# Substitutions in a nanobody designed against Imm6

The target is the immunity protein Imm6 from Actinomycetes.

Target sequence: MSYDLAVWEGSKPADDVIAGEVLTQLYDRYIDTEEEFPPSPRIAEYVAGLLARWVDLTEDEEDTSPWSTGPLIGEASGPFIYFPMRYSMAEEASAYAADLAASMGLVCYDPQARLLRP

Starting nanobody, numbered sequentially rather than by an antibody scheme: DVQLVESGGGLVQPGGSLRLSCVASGFTVSSHTMGWVRQAPGKGLEWVSDIRPNGATHYADSVKGRFAISRDNAKNTLYLQMNRLKPEDTAVYYCARHSFEVRVFGTLDGGIAGQGTQVTVSS

A model of the two together, with the target as the first chain:
Amino acid sequence: MSYDLAVWEGSKPADDVIAGEVLTQLYDRYIDTEEEFPPSPRIAEYVAGLLARWVDLTEDEEDTSPWSTGPLIGEASGPFIYFPMRYSMAEEASAYAADLAASMGLVCYDPQARLLRP
Amino acid sequence: DVQLVESGGGLVQPGGSLRLSCVASGFTVSSHTMGWVRQAPGKGLEWVSDIRPNGATHYADSVKGRFAISRDNAKNTLYLQMNRLKPEDTAVYYCARHSFEVRVFGTLDGGIAGQGTQVTVSS
Repeated sequence: MSYDLAVWEGSKPADDVIAGEVLTQLYDRYIDTEEEFPPSPRIAEYVAGLLARWVDLTEDEEDTSPWSTGPLIGEASGPFIYFPMRYSMAEEASAYAADLAASMGLVCYDPQARLLRP
Repeated sequence: DVQLVESGGGLVQPGGSLRLSCVASGFTVSSHTMGWVRQAPGKGLEWVSDIRPNGATHYADSVKGRFAISRDNAKNTLYLQMNRLKPEDTAVYYCARHSFEVRVFGTLDGGIAGQGTQVTVSS
């Protein structure tokens, strides 16, 4: 089982339902495509902030990182990232990820709860 | 017509290996997130692994380090190499073209799956 978050650049959607629709559009545009989009500077900065708290999976020799895929930047595409974390560590990791996104003016959506965070 | 056909299942002893195959027709596997889900007897669907168009792979914690997903784009085929199999891996395995919702909710709503192939791990 995986705990996932979506984070993107842009205006905050008007409500949680619209946010879910935006997630689907961004996922189809940036993830479910053979077209390659380099991570934007803002999303790359966001990923660096995630990795400042816990090491990337590719460097996690002690098995302490909540990031369940590596390299984590590989989950980013353009202004968008959709990334998994270990379910057992997700409470703390998702809270950190959502707070970081908010501090950087990014949109964070939690598909498990089907709501924007915060 | 879009179709996914799984094969490669069977009976294997604990610690054994199997390689599952999934041949796709009607679409190109490299253009979509493709994955494997499984259903143990009396249980709901469980997401196992997927691979994105860009080649990024993801695994459920229960199979990480033991299973490897791959694809052969020339053959339009998805694979799941399963090593160090445990009785808990006993399930019908489905190849799927799916969205992020299968990872989060364990449903294939809006996705496409084949008929499945049975894997039984038993001494």

All structures and binding outcomes here are computed predictions, not measurements.

## Design 1

With glutamate in place of the nanobody's Arg52, the design scores below its parent, the starting sequence. Arg52 lies against target Ile31, forms a salt bridge with Glu75 and hydrogen-bonds to the backbone of Glu75 and Tyr82. The variant cannot be placed reliably, but repulsion from Glu75 is a likely cause.

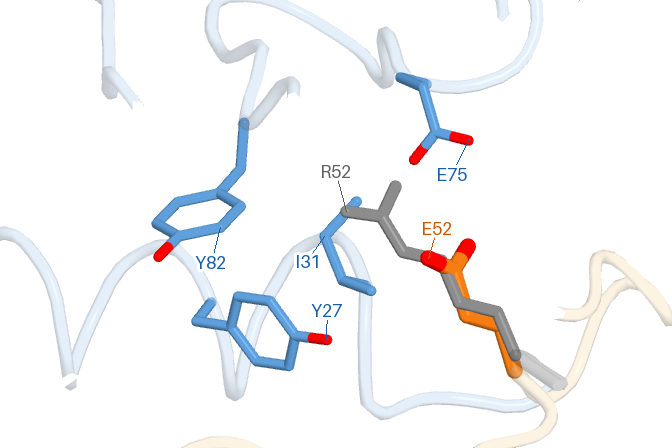
Glutamate (orange) in place of Arg52 (gray), with target Tyr27, Ile31, Glu75 and Tyr82 in blue. In every panel, a dashed line is a polar contact in that particular model; a bond that most other predictions lack is treated as absent in the text.

## Design 2

Methionine in place of Phe100, with tyrosine in place of Val104, is expected to give a weaker binder. Phe100 sits on a largely hydrophobic target patch of Leu23, Tyr27, Tyr82 and Pro111, while Val104 touches target Asp4, Pro111 and Gln112. No dependable binding mode emerges, and either substitution could be responsible.

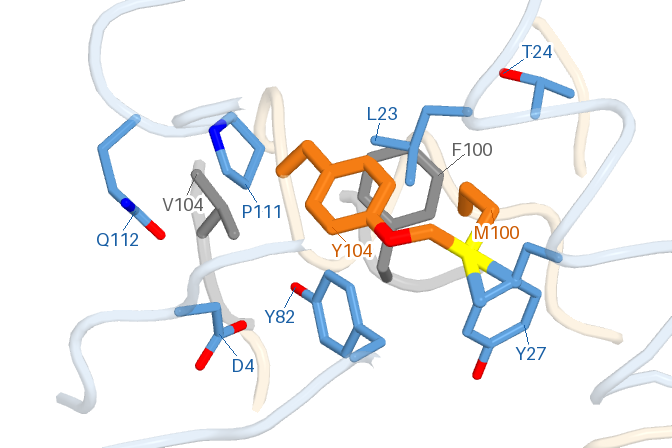
Methionine in place of Phe100 and tyrosine in place of Val104, with target Asp4, Tyr27, Tyr82 and Pro111.

## Design 3

With lysine in place of Asn54 and tryptophan in place of Phe100, the modelled interface improves greatly. Trp100 keeps the hydrophobic contacts and adds a hydrogen bond to target Thr24, which a phenyl ring cannot offer. Position 54 trades its bond to the target's Gly74 backbone for bonds to the backbone of Tyr30 and Glu35, and rests against Glu36. Credit cannot be divided, and both substitutions enter the new parent.

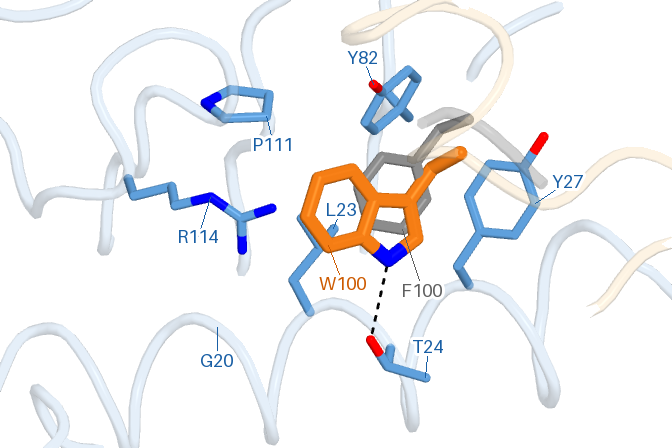
Tryptophan in place of Phe100, with target Leu23, Thr24, Tyr27, Tyr82 and Pro111.

## Design 4

Lysine in place of Arg52 plus alanine in place of Arg103 scores far below the parent. Lys52 still touches target Ile31 and bonds to Tyr27, but loses the Glu75 salt bridge and the Tyr82 backbone bond. Ala103 gives up the salt bridge to target Asp4 and the contact with Tyr82. The lost charge pairs probably account for much of the drop.

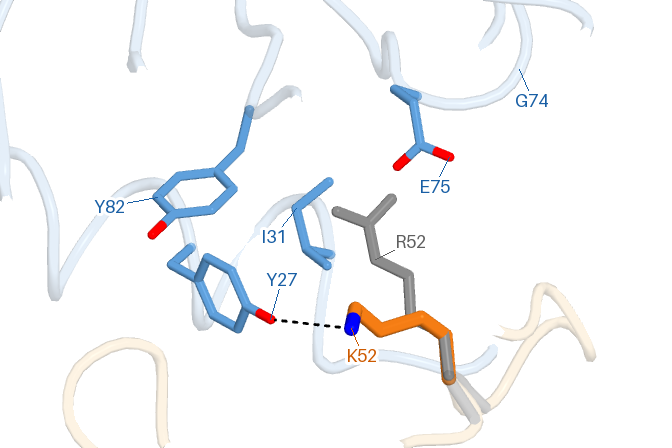
Lysine in place of Arg52, with target Tyr27, Ile31, Glu75 and Tyr82.

## Design 5

Carrying alanine in place of Thr33 and asparagine in place of Arg52, this design is expected to be a much weaker binder. Thr33's hydrogen bonds to target Asp32 disappear, as does Arg52's whole network. Neither shorter side chain holds a lasting contact and the nanobody shifts position, suggesting that this pair helps anchor it.

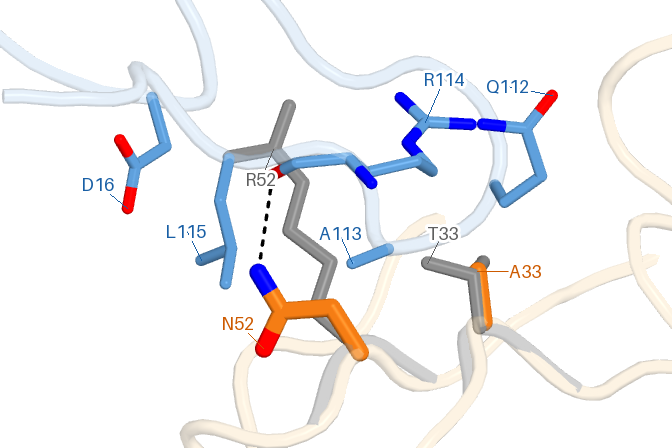
Asparagine in place of Arg52 and alanine in place of Thr33, with the parent overlaid on the new pose near target Asp16, Gln112 and Arg114.

## Design 6

Valine in place of Thr33, together with lysine in place of Arg103, scores above the parent. Val33 loses threonine's side-chain bond to target Asp32 but keeps the backbone bond and nestles against Tyr27, Ile31 and Asp32, plausibly a good setting for a small nonpolar group. Lys103 preserves the salt bridge to target Asp4, and the nanobody's Arg97 gains one to Asp32. Both substitutions are carried forward, their separate effects unknown.

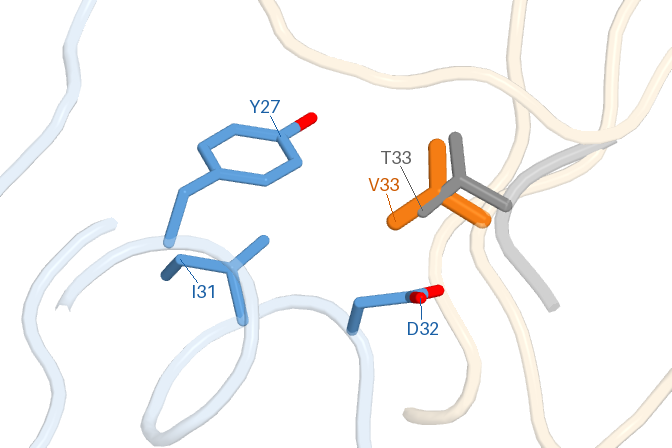
Valine in place of Thr33, with target Tyr27, Ile31 and Asp32.

## Design 7

With phenylalanine in place of His58 and aspartate in place of Ser99, the modelled interface deteriorates sharply. His58 presses against target Glu75 and hydrogen-bonds to it, whereas Phe58 only grazes it. Position 99 hardly reaches target Tyr27 either way. The lost bond, the added negative charge near an acidic target, or both could be the cause.

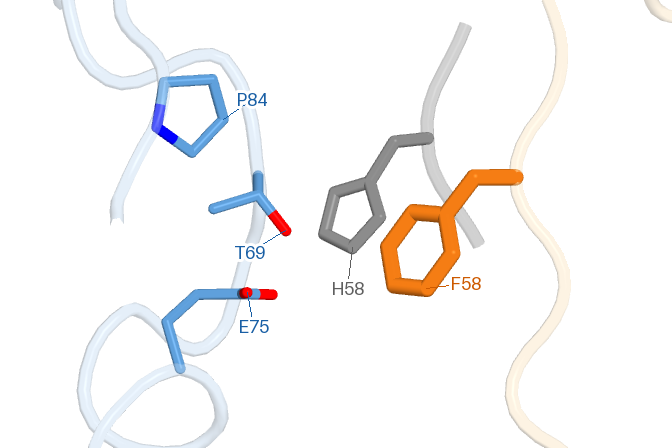
Phenylalanine in place of His58, with target Thr69, Glu75 and Pro84.

## Design 8

Aspartate in place of Pro53 is expected to make a far weaker binder. Pro53 rests on target Thr33 and Glu34, and the variant has no trustworthy placement. A carboxylate probably suits this acidic stretch poorly, and removing proline may also loosen the nanobody's loop.

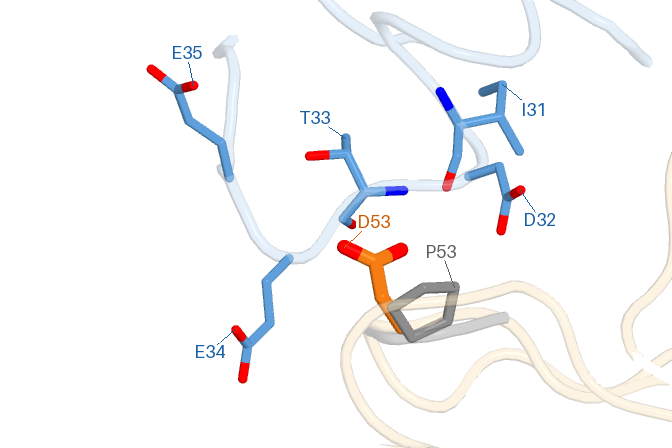
Aspartate in place of Pro53, with target Ile31 through Glu35.

## Design 9

Histidine in place of both Arg52 and Pro53 scores far below the parent. His53 keeps proline's contacts and adds a bond to the target's Glu34 backbone. His52 retains only target Ile31, losing Glu75 and Tyr82, which makes it the likelier culprit. The nanobody's Lys54 also loses its bond to target Glu35.

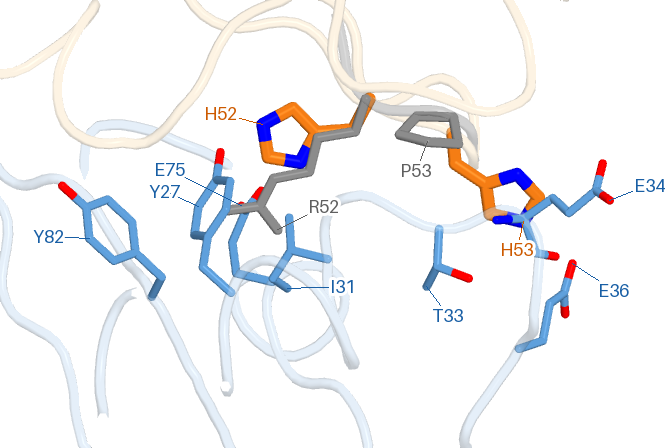
Histidines in place of Arg52 and Pro53, with target Ile31, Thr33, Glu34, Glu75 and Tyr82.

## Design 10

With serine in place of Trp100, the modelled interface deteriorates severely. Tryptophan covers target Leu23, Tyr27, Tyr82 and Pro111 while bonding to Thr24. The variant yields no convincing complex, presumably because serine is too small and polar to cover that patch.

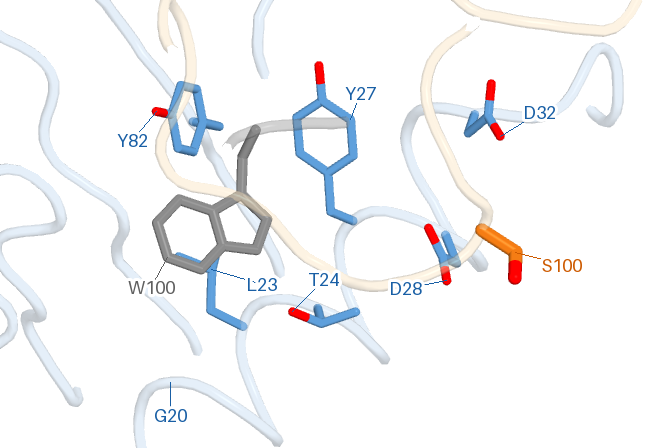
Serine in place of Trp100, overlaid on the parent's pose, with target Leu23, Thr24, Tyr27 and Tyr82.

## Design 11

A design with threonine in place of Ser31 and glutamate in place of Arg52 is expected to be a much weaker binder. In the parent, Ser31 bonds to target Glu34 and Arg52 pairs with target Glu75. The new contacts are too uncertain to read, but design 1 points to the charge reversal as a contributor.

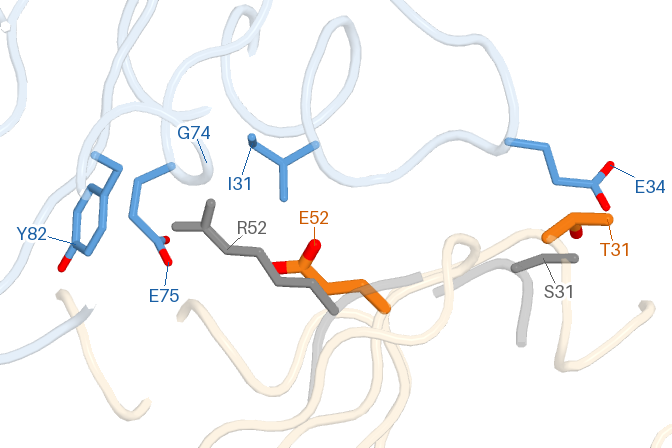
Glutamate in place of Arg52 and threonine in place of Ser31, with target Glu34, Glu75 and Tyr82.

## Design 12

Lysine in place of Ser30 scores about level with the parent and is not kept. Serine only brushes target Glu34, while lysine forms a salt bridge with it. Elsewhere, Lys103 gains a bond to target Ser2, but Arg97 loses its bridge to target Asp32, so the changes may cancel.

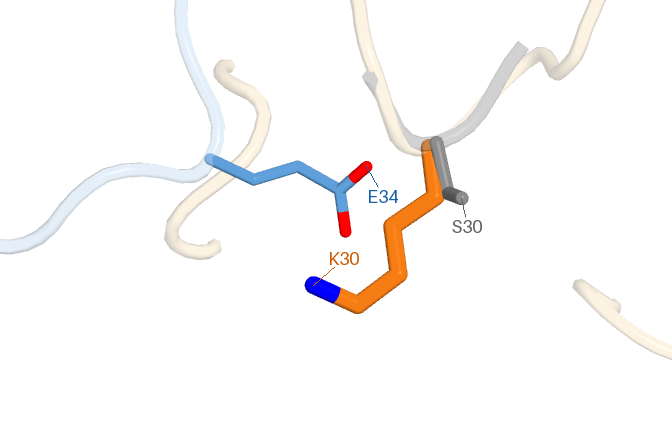
Lysine in place of Ser30, with target Glu34.

## Design 13

With arginine in place of Ser31 and tyrosine in place of Val33, the design scores far below the parent. Ser31 bonds to target Glu34, and Val33 fits against target Tyr27, Ile31 and Asp32. The larger side chains may crowd these sites, though without a reliable structure that remains a guess.

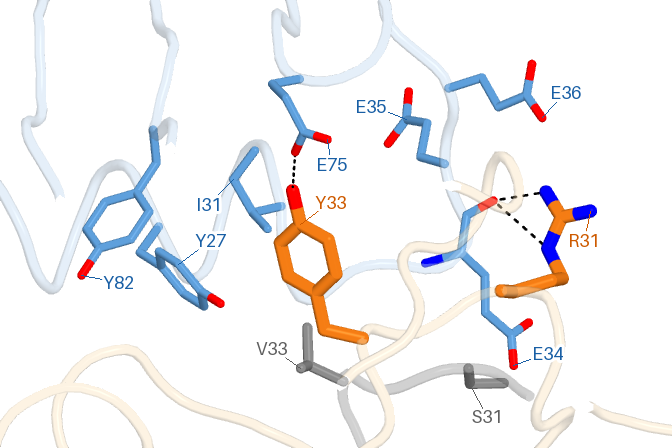
Tyrosine in place of Val33 and arginine in place of Ser31, with target Tyr27, Ile31 and Glu34.

## Design 14

Aspartate in place of Ala56 makes the modelled interface deteriorate greatly. Alanine scarcely meets target Glu75, and aspartate only skims Gly74, while the nanobody's Lys54 loses its bond to the target's Glu35 backbone. These contacts hardly explain so large a drop, but repulsion from Glu75 might.

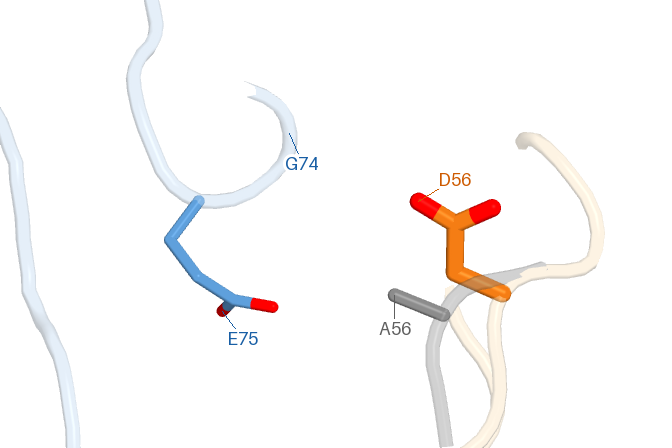
Aspartate in place of Ala56, with target Gly74 and Glu75.

## Design 15

Asparagine in place of Ala56 is expected to give a stronger binder, which becomes the parent. Where alanine makes little contact, Asn56 hydrogen-bonds to target Glu75 and the Gly74 backbone. Lys54 moves from target Glu35 and Glu36 to the backbone of Gly74 and Ala76, and His58 gains contact with target Thr69. Asparagine resembles aspartate in size but is a neutral hydrogen-bond donor, which probably explains their opposite outcomes.

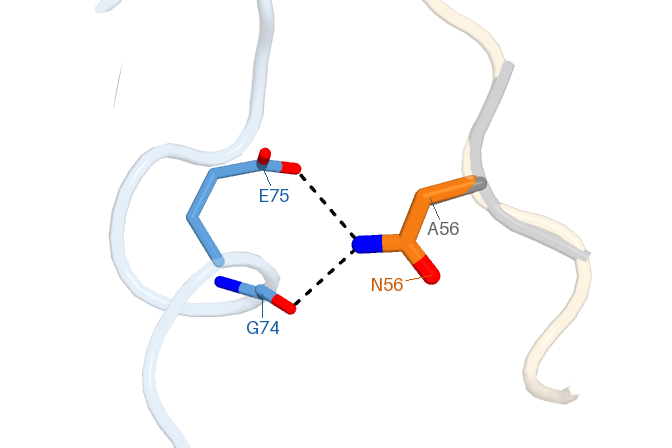
Asparagine in place of Ala56, with target Gly74 and Glu75.

## Design 16

Asparagine in place of Trp100 scores below the parent. Asn100 still contacts target Tyr27 and Tyr82 but loses Leu23, Pro111 and the Thr24 hydrogen bond. Partial coverage of the patch seems a poor replacement for the indole ring.

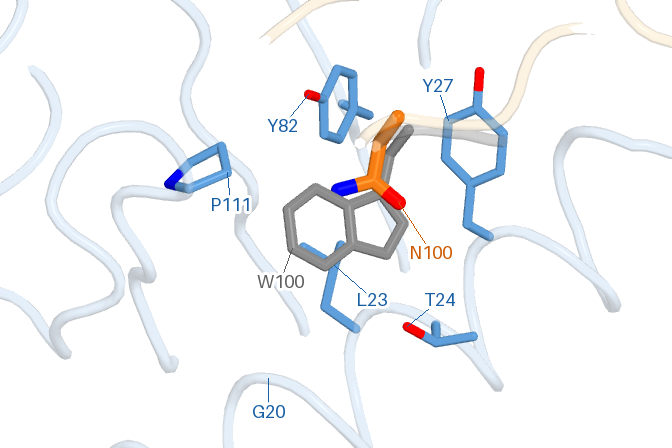
Asparagine in place of Trp100, with target Leu23, Thr24, Tyr27, Tyr82 and Pro111.

## What the predictions favor against Imm6

Design 15 is the best overall and is expected to be a far stronger binder than the start. It carries Val33, Lys54, Asn56, Trp100 and Lys103, and its interface is modelled with confidence.

Final sequence: DVQLVESGGGLVQPGGSLRLSCVASGFTVSSHVMGWVRQAPGKGLEWVSDIRPKGNTHYADSVKGRFAISRDNAKNTLYLQMNRLKPEDTAVYYCARHSWEVKVFGTLDGGIAGQGTQVTVSS

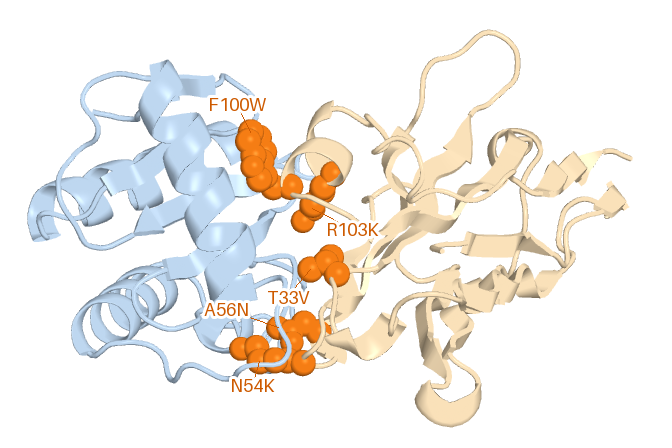
The final complex, with the target pale blue, the nanobody pale orange and side chains that differ from the start as orange spheres.

The predictions favor a large aromatic residue at nanobody position 100, with tryptophan covering the target's hydrophobic patch and bonding to Thr24. Around target Glu75 they favor positive charge and hydrogen-bond donors, supplied by Arg52, Asn56 and His58. Every design lacking Arg52 scores below its parent.

Along the target stretch from Ile31 to Glu34, the favored residues are compact: serine at nanobody position 31, valine at 33 and proline at 53. Lysine at 54 bonds to the target backbone, and a basic residue at 103 pairs with target Asp4. Apart from Pro53, these preferences rest on paired substitutions and are less certain.

The predictions disfavor acidic side chains at 52, 53 and 56, small polar ones at 100, and bulky ones introduced together at 31 and 33. Positive charge is not automatically helpful on this acidic target, since Lys30 forms a salt bridge with no net predicted gain.